Antibody substitutions against the acetolactate synthase small subunit from Thermoflavimicrobium

Target sequence: MRHTVELLMKNKTTALSRVLGLYTRRGLEIDQLTFNEMENPELSHMSITMKCDPSVLDQMVKLLDKQIDVLQVQKV

Starting antibody Fv, numbered sequentially along each chain (H: marks heavy and L: light, while unprefixed residues are the target's): VH: QVQLVQSGAEVKKPGASVKVSCKASGYTFTSYIIHWVRQAPGQGLEYMGWINFDNGNTNYAQKFQGRVTMTRDTSISTVYMEVRRLRSDDTAVYYCATGPVRLNVWGQGTLVTVSS VL: DIVMTQSPSSLSASVGDRVTITCRASQNIGKNLHWYQHEPGKAPKLLIYARSILQGGVTSRFSGSGSGTDFTLTISTLQPEDFATYYCLQPYYSPPTFGGGTKVDIK

Backbone model:
């Protein structure tokens, strides 16, 4: 089943790279990704969609929430 | 700018159903999630659930699971929220809302009155 | 469900006062908290998201602080237009949940 997470995060390329690295290190394939600056230009909204089991999704939400540059994570 | 316009007020009898529409205009793909929130007279705001407009996925608060159905029609940029088996305590103003990672754009609200 | 407890449930204050409103979550929600202003007859208005980030177009008289389970909304200098009910919302655990609200009456 396809699952999407939304992130509020710092608008920095290094932050984006770290987030993507979490997926890469676990061998997870991303089906859709968006990364857009918010009204506050120091912040970005990121959306990541992948096919996965719910347990994998929950693991990724926990990992994303621990990232220093990730301010919010929400399953959608 | 995204605007959400909801259908008009409704009066229903207990046991009936109501279907409230929420039409997005100016909507872009910055957020696909439409949330539904209600407020009964003299009460606080109560979260009901969300629908992902892009893929149709839904998530309902447990209180509403089994009685609420959310759907969308992508051709007219509209989501629907239906409450079945209405009770008098379902009398409330129902809002749709959206925005990236937060609820920053709100519809005008739809009053649903359930009276015998 | 995560219970969000707001206090006080209501208060009266004068124009110019500093007002603080608290919100306590039944579980640790990190920084995942939004604040809304709601006037009867209008849609709710987002003031602050992710604990402390001011929504565009919102006056800097509003600020948010806290983390974990304890959060505060502060109005630095109360104005007549701030007469409303204020709600916290946690969006982190499913389902999202609102606090019970704090009604601010200007006196």
């Amino acid at each position: 089943m396809r699952h999407t997470v939304e992130l509020l995060m710092k608008n920095k390329t290094t932050a984006l790279s770290r987030v993507l690295g979490l997926y890469t290190r676990r061998g997870l394939e991303i089906d859709q990704l968006t990364f857009n600056e918010m009204e506050n230009p120091e912040l970005s909204h990121m959306s990541i969609t992948m096919k996965c089991d719910p347990s994998v999704l929950d693991q990724m939400v926990k990992l994303l929430d621990k990232q220093i540059d990730v301010l919010q994570v929400q399953k959608v | 700018q995204v605007q959400l316009v909801q259908s008009g007020a409704e009066v229903k009898k207990p046991g009936a159903s109501v279907k409230v529409s929420c039409k997005a205009s100016g909507y872009t793909f910055t957020s696909y999630i439409i949330h539904w929130v209600r407020q009964a007279p003299g009460q606080g705001l109560e979260y009901m659930g969300w629908i992902n407009f892009d893929n149709g996925n839904t998530n309902y608060a447990q209180k509403f699971q089994g009685r609420v159905t959310m759907t969308r029609d992508t051709s007219i940029s509209t989501v629907y929220m239906e409450v079945r088996r209405l009770r008098s305590d379902d009398t409330a103003v129902y809002y749709c809302a959206t925005g990236p990672v937060r609820l920053n754009v709100w519809g005008q609200g739809t009053l649903v009155t359930v009276s015998s | 469900d995560i219970v969000m407890t707001q206090s006080p449930s209501s208060l009266s204050a004068s124009v110019g006062d500093r007002v603080t409103i608290t919100c306590r979550a039944s579980q640790n929600i990190g920084k995942n908290l939004h604040w809304y202003q709601h006037e009867p007859g209008k849609a709710p208005k987002l003031l602050i998201y992710a604990r402390s980030i001011l929504q565009g177009g919102v006056t800097s008289r509003f600020s948010g602080s806290g983390s974990g389970t304890d959060f505060t909304l502060t109005i630095s200098t109360l104005q007549p237009e701030d007469f409303a009910t204020y709600y916290c919302l946690q969006p982190y655990y499913s389902p999202p949940t609102f606090g019970g609200g704090t009604k601010v009456d200007i006196k």

All structures and outcomes here come from computation, and none has been measured experimentally.

Variant 1. Changing H:valine 101 to isoleucine and H:arginine 102 to proline gives a predicted loss. In CDR-H3, H:Val101 rests against target Glu6 and Leu8 and hydrogen-bonds through its backbone to Glu6 and Gln72, while H:Arg102 grazes Met38. The variant cannot be placed reliably. Proline may distort the loop, but the two effects cannot be separated.

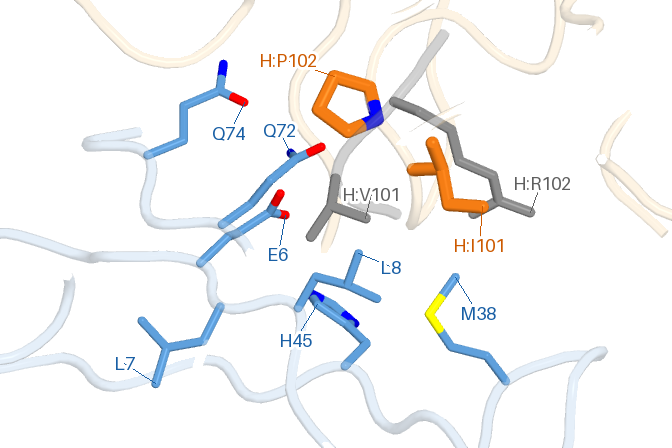
H:Val101 to isoleucine and H:Arg102 to proline, overlaid on the earlier pose near Glu6, Leu8, Met38 and Gln72, with old side chains gray, new ones orange and target residues blue. In every panel, a dashed line is a polar contact in that particular model; a bond that most other predictions lack is treated as absent in the text.

Variant 2. Substituting L:tyrosine 49 to methionine brings a predicted loss. This framework tyrosine lies against target Leu8 and Met38, and with methionine the binding position becomes uncertain. A broad, rigid ring probably covers these hydrophobic residues better than a flexible chain.

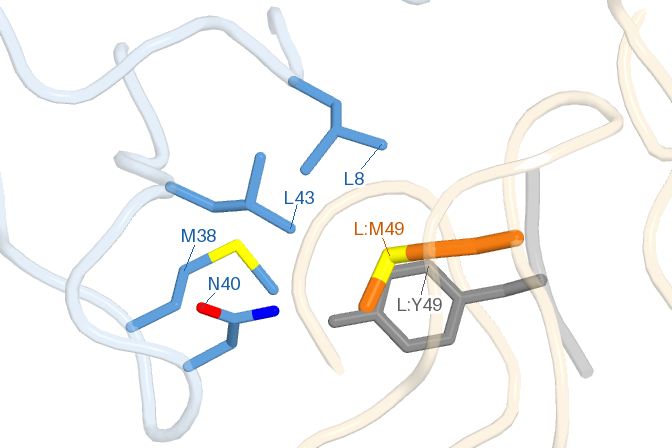
L:Tyr49 to methionine, with target Leu8, Met38 and Leu43.

Variant 3. With H:histidine 35 to tyrosine, the result is a predicted loss. The CDR-H1 histidine only brushes target Gln74, and no dependable complex emerges for the variant. The larger ring may crowd its surroundings, though so faint a contact explains little.

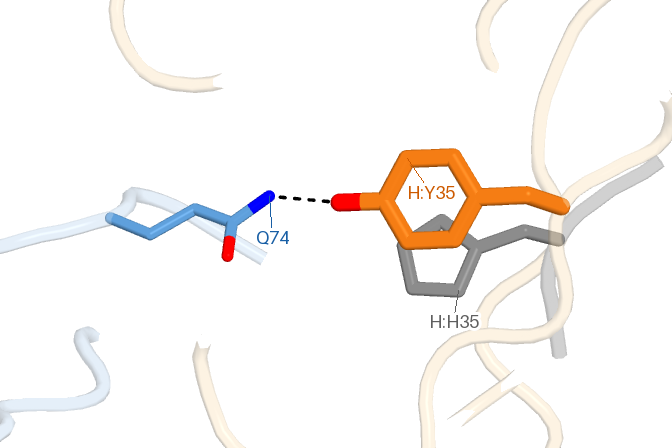
H:His35 to tyrosine, beside target Gln74.

Variant 4. Together, H:isoleucine 33 to leucine and L:asparagine 32 to serine yield a predicted gain, and both are carried forward. H:Leu33 meets target Val76 just as isoleucine does. In CDR-L1, the smaller serine keeps light touches on Leu71 and Gln72 and gives up those on Asp65 and Val73. These contacts do not explain the improvement.

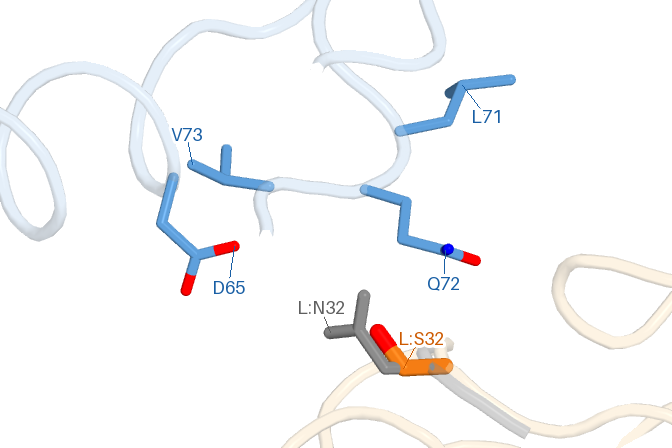
L:Asn32 to serine, with target Asp65, Leu71, Gln72 and Val73.

Variant 5. Taking H:arginine 102 to asparagine produces a predicted loss against the best design so far. Arginine skims target Met38 and Glu39, whereas asparagine reaches only Met38. A long, positive side chain seems to suit this loop, plausibly because Glu39 is negative.

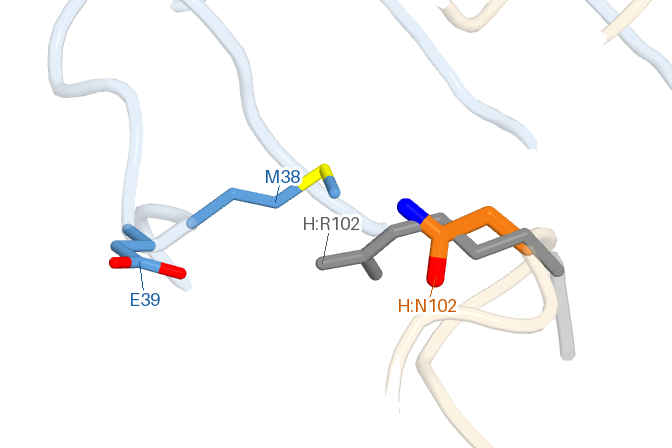
H:Arg102 to asparagine, near target Met38 and Glu39.

Variant 6. Pairing H:proline 100 to glutamate with L:serine 94 to glutamine earns a predicted gain, and both stay. H:Glu100 retains proline's contact with target His45 and extends to Met38, while position L:94 in CDR-L3 has no lasting contact before or after. Nearby, H:Tyr32 picks up Thr4 and H:Val101 packs against Gln72. Glutamate's reach or a freer backbone may help, but neither substitution is tested alone.

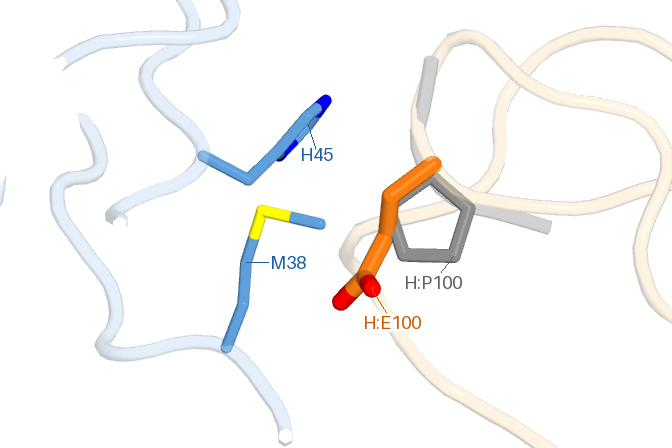
H:Pro100 to glutamate, with target Met38 and His45.

Variant 7. Combining H:valine 101 to isoleucine with H:arginine 102 to aspartate causes a large predicted loss. The original pair touches target Glu6, Leu8, Gln72 and Met38, but the new pair leaves the complex poorly defined. Aspartate could repel Glu39, which would fit the loss seen when arginine alone is replaced.

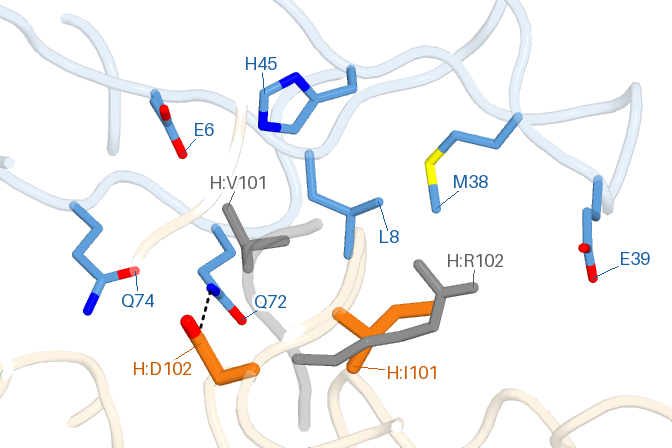
H:Val101 to isoleucine and H:Arg102 to aspartate, among target Glu6, Leu8, Met38, Glu39 and Gln72.

Variant 8. Changing H:tyrosine 32 to leucine and H:leucine 33 to phenylalanine leads to a large predicted loss. H:Tyr32 spans target Thr4, Glu6, Ser47 and Val76 and hydrogen-bonds to Ser47, while H:Leu33 sits against Val76. The variant has no trustworthy placement. Leucine cannot make that hydrogen bond and phenylalanine may be too bulky, so either could contribute.

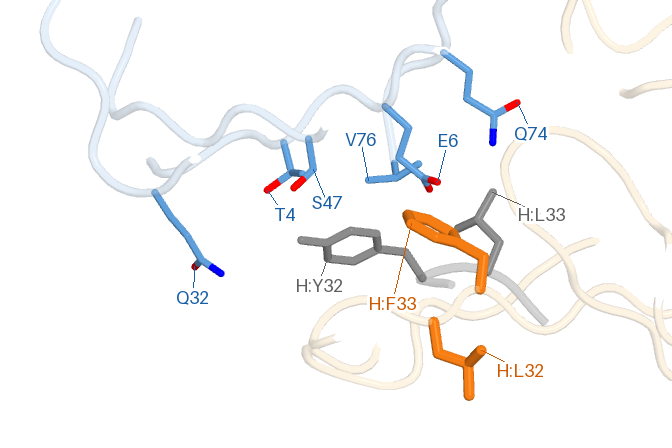
H:Tyr32 to leucine and H:Leu33 to phenylalanine, overlaid on the earlier pose near target Thr4, Glu6, Ser47 and Val76.

Variant 9. The substitutions H:leucine 33 to isoleucine and L:tyrosine 49 to glycine give a large predicted loss, with an uncertain binding position. Isoleucine already contacts target Val76 in the starting design. Glycine, however, removes the ring that covers Leu8 and Leu43, making it the likelier cause in light of variant 2.

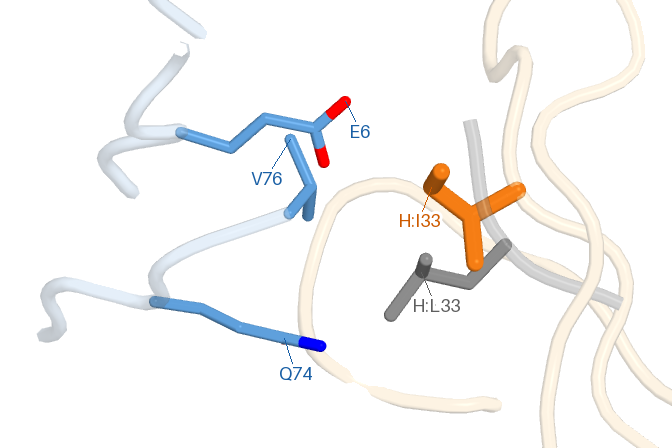
H:Leu33 to isoleucine, with target Glu6, Gln74 and Val76.

Variant 10. With H:tyrosine 32 to serine and H:valine 101 to isoleucine, the prediction is essentially unchanged, and neither is kept. Serine abandons all of tyrosine's contacts. Isoleucine adds target Leu7 and His45 to Glu6, Leu8 and Gln72, but lacks the backbone bond to Gln72. The effects may cancel. Isoleucine is tolerated here, which points toward position H:102 as the trouble in variants 1 and 7.

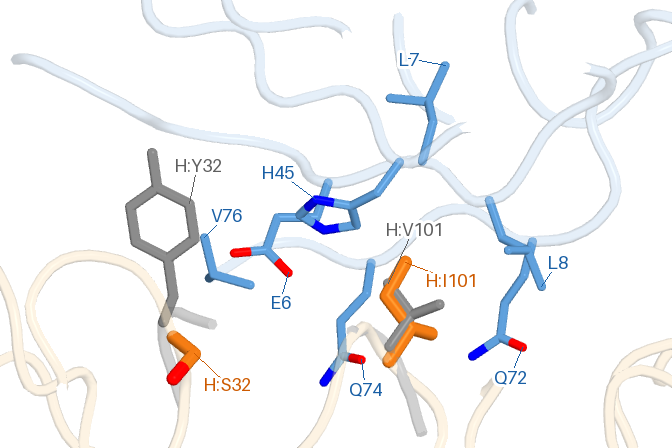
H:Val101 to isoleucine and H:Tyr32 to serine, with target Glu6, Leu7, Leu8, His45 and Gln72.

Variant 11. On its own, L:tyrosine 93 to aspartate delivers a predicted gain and joins the best design so far. The CDR-L3 tyrosine has no stable partner, whereas aspartate lies against target Lys75 and forms a salt bridge, the likely benefit. The antibody also shifts: H:Arg102 pairs with Glu39, H:Val101 reaches Met38 and L:Ser32 settles against Gln72. H:Tyr32 lets go of Thr4, Glu6 and its bond to Ser47.

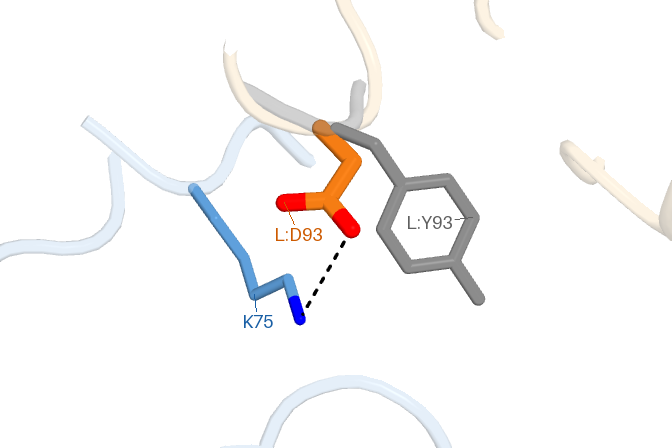
L:Tyr93 to aspartate beside target Lys75, with the old binder overlaid on the new pose.

Variant 12. A predicted gain follows from L:proline 96 to tyrosine, which is retained. Proline makes no persistent contact, but tyrosine hydrogen-bonds to the backbone of target Lys75, and H:Arg102 now packs against Met38. A long side chain with a hydroxyl tip appears well suited to reaching this strand.

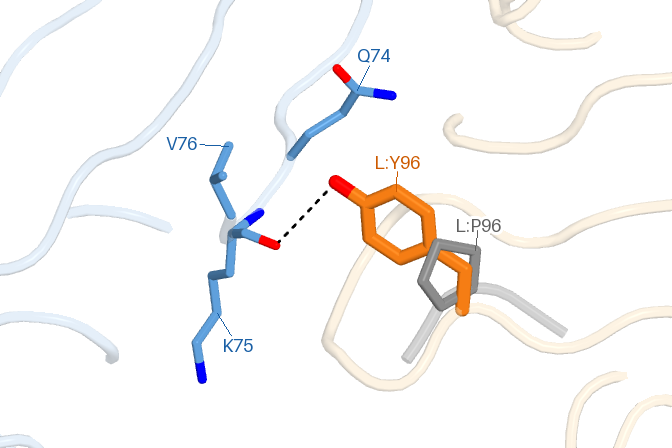
L:Pro96 to tyrosine, with target Gln74, Lys75 and Val76.

Variant 13. Introducing L:glycine 30 to aspartate and L:tyrosine 92 to tryptophan results in a large predicted loss. L:Tyr92 touches target Val61 and bonds backbone to backbone with Lys75, while tryptophan rests on Asp65 instead. L:Asp30, like glycine, grazes Asp65 and may repel it. The antibody moves, and H:Tyr32 regains contacts, but the hydrogen bonds from L:Ser32 to Val73 and L:Ala50 to Gln72 disappear.

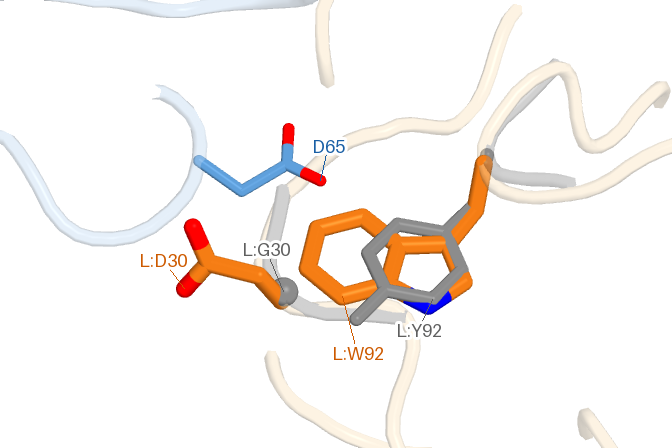
L:Tyr92 to tryptophan and L:Gly30 to aspartate near target Asp65, with the old binder overlaid on the new pose.

Variant 14. Changing H:glutamate 100 to tyrosine and L:tyrosine 96 to tryptophan brings a predicted loss. Position H:100 still contacts target His45, but tryptophan only brushes Gln74 and makes no bond to the Lys75 backbone. The salt bridge between H:Arg102 and Glu39 also goes. Either missing polar link could matter.

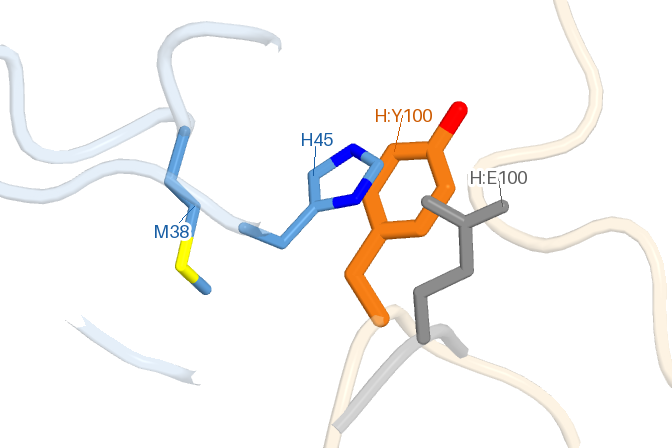
H:Glu100 to tyrosine, with target Met38 and His45.

Variant 15. A large predicted loss accompanies L:proline 91 to aspartate with L:aspartate 93 to tyrosine. Position L:91 trades packing on target Gln74 for a hydrogen bond to Gln72, and L:93 forfeits its salt bridge to Lys75. In the shifted complex, H:Glu100 leaves His45, and H:Val101 loses Leu8 and its bond to Gln72. New hydrogen bonds elsewhere apparently cannot compensate.

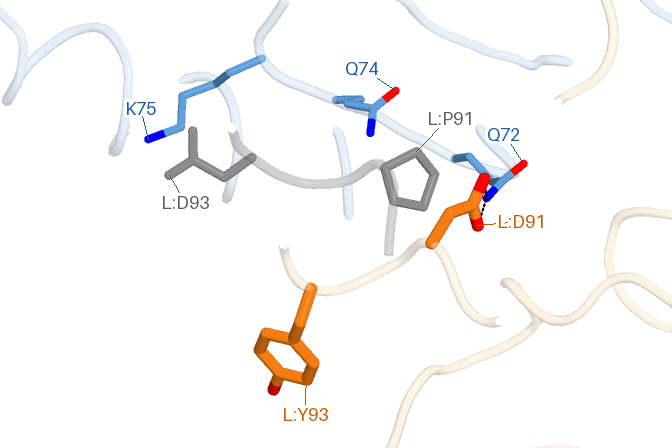
L:Pro91 to aspartate and L:Asp93 to tyrosine, with target Gln72, Gln74 and Lys75.

Variant 16. Substituting H:valine 101 to tyrosine and L:aspartate 93 to valine gives a large predicted loss. Tyrosine contacts target Leu7, Leu8 and Gln72 and bonds to the Leu8 backbone, but drops Met38, His45 and the backbone bond to Gln72. Uncharged L:Val93 releases Lys75. The antibody repositions, pulling L:Ser32 off Gln72 and Val73. Both the ring's bulk and the missing charge are plausible causes.

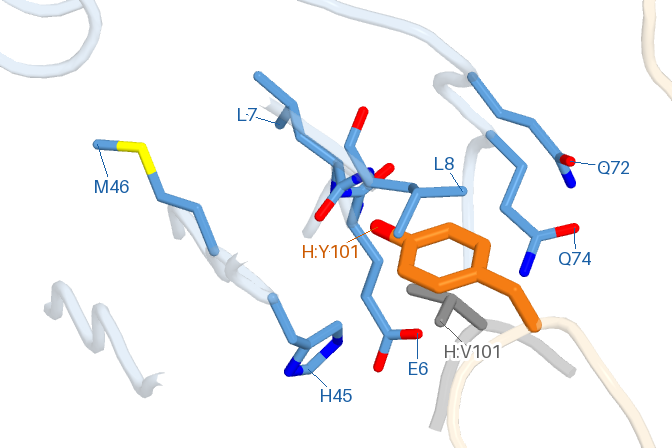
H:Val101 to tyrosine, with target Leu7, Leu8, His45 and Gln72.

Variant 17. The combination of H:glutamate 100 to leucine and L:glycine 30 to glutamate incurs a large predicted loss. Leucine keeps target His45 and adds Glu6, and L:Glu30 forms a salt bridge with Lys66. Yet the complex rearranges, costing L:Ser32 its hold on Gln72 and Val73, and H:Val101 its contact with Met38. An added salt bridge is evidently no guarantee of improvement.

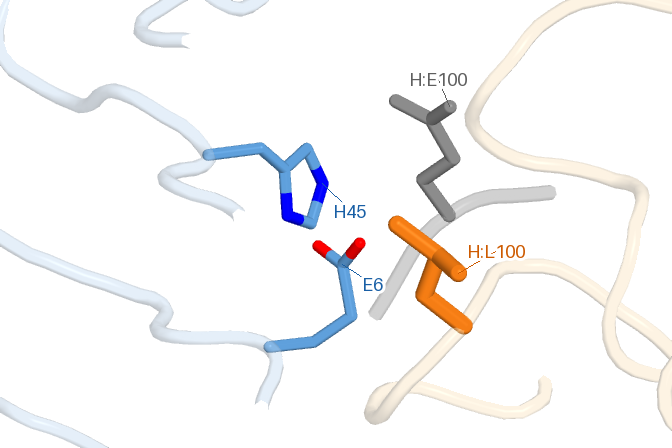
H:Glu100 to leucine, with target Glu6 and His45.

Variant 18. Finally, L:serine 32 to phenylalanine with L:proline 91 to isoleucine produces a large predicted loss. Phenylalanine spreads over target Asp65, Gln72 and Val73 but cannot make serine's bond to the Val73 backbone. Isoleucine gives up Gln74 and scarcely reaches Gln72. The extra bulk may displace the antibody, as H:Trp50 leaves Val76 and H:Val101 loses its bond to Gln72.

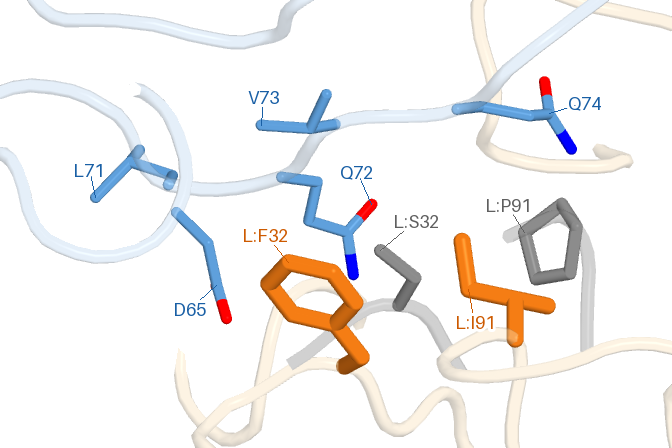
L:Ser32 to phenylalanine and L:Pro91 to isoleucine, with target Asp65, Gln72, Val73 and Gln74.

The best design overall is variant 12, carrying H:Leu33, H:Glu100, L:Ser32, L:Asp93, L:Gln94 and L:Tyr96. It shows a large predicted gain over the start, with moderate confidence in its modelled interface.

Final sequence: VH: QVQLVQSGAEVKKPGASVKVSCKASGYTFTSYLIHWVRQAPGQGLEYMGWINFDNGNTNYAQKFQGRVTMTRDTSISTVYMEVRRLRSDDTAVYYCATGEVRLNVWGQGTLVTVSS VL: DIVMTQSPSSLSASVGDRVTITCRASQNIGKSLHWYQHEPGKAPKLLIYARSILQGGVTSRFSGSGSGTDFTLTISTLQPEDFATYYCLQPYDQPYTFGGGTKVDIK

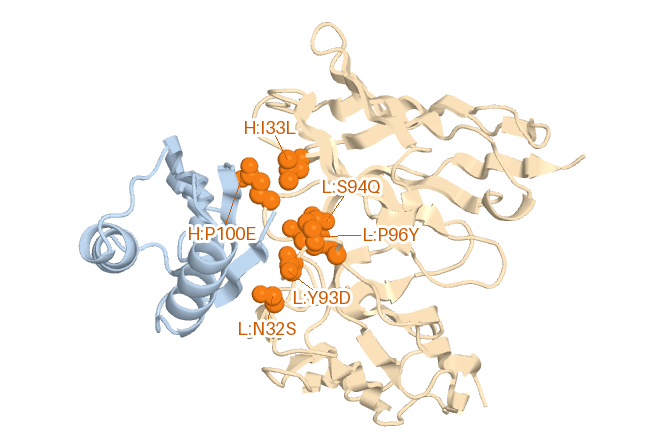
The final complex, with the target pale blue, the binder pale orange and side chains that differ from the start as orange spheres.

The predictions favor a binder that grips the target's last strand, around Gln72 to Lys75, with hydrogen bonds. These come from the backbones of H:Val101, L:Ala50 and L:Tyr92, a small polar L:Ser32 and a long, hydroxyl-tipped L:Tyr96. They also favor opposite charges at two sites: acidic L:Asp93 for Lys75 and basic H:Arg102 for Glu39. The substitutions tested alone give the clearest support to L:Asp93, L:Tyr96, H:Arg102 and an aromatic L:Tyr49 over Leu8.

Around this core, a compact hydrophobic residue at H:101 fits among Leu8, Met38 and His45, with H:Glu100 also against His45. L:Pro91 rests on Gln74, and H:Leu33, H:Trp50 and L:Gln94 surround Val76.

The predictions disfavor removing either favored charge or the ring at L:49, and placing tyrosine at H:35. Evidence from paired substitutions also argues, less firmly, against acids at L:30, bulkier rings at H:33, H:101, L:32, L:92 or L:96, and new contacts gained at the expense of the strand's hydrogen bonds.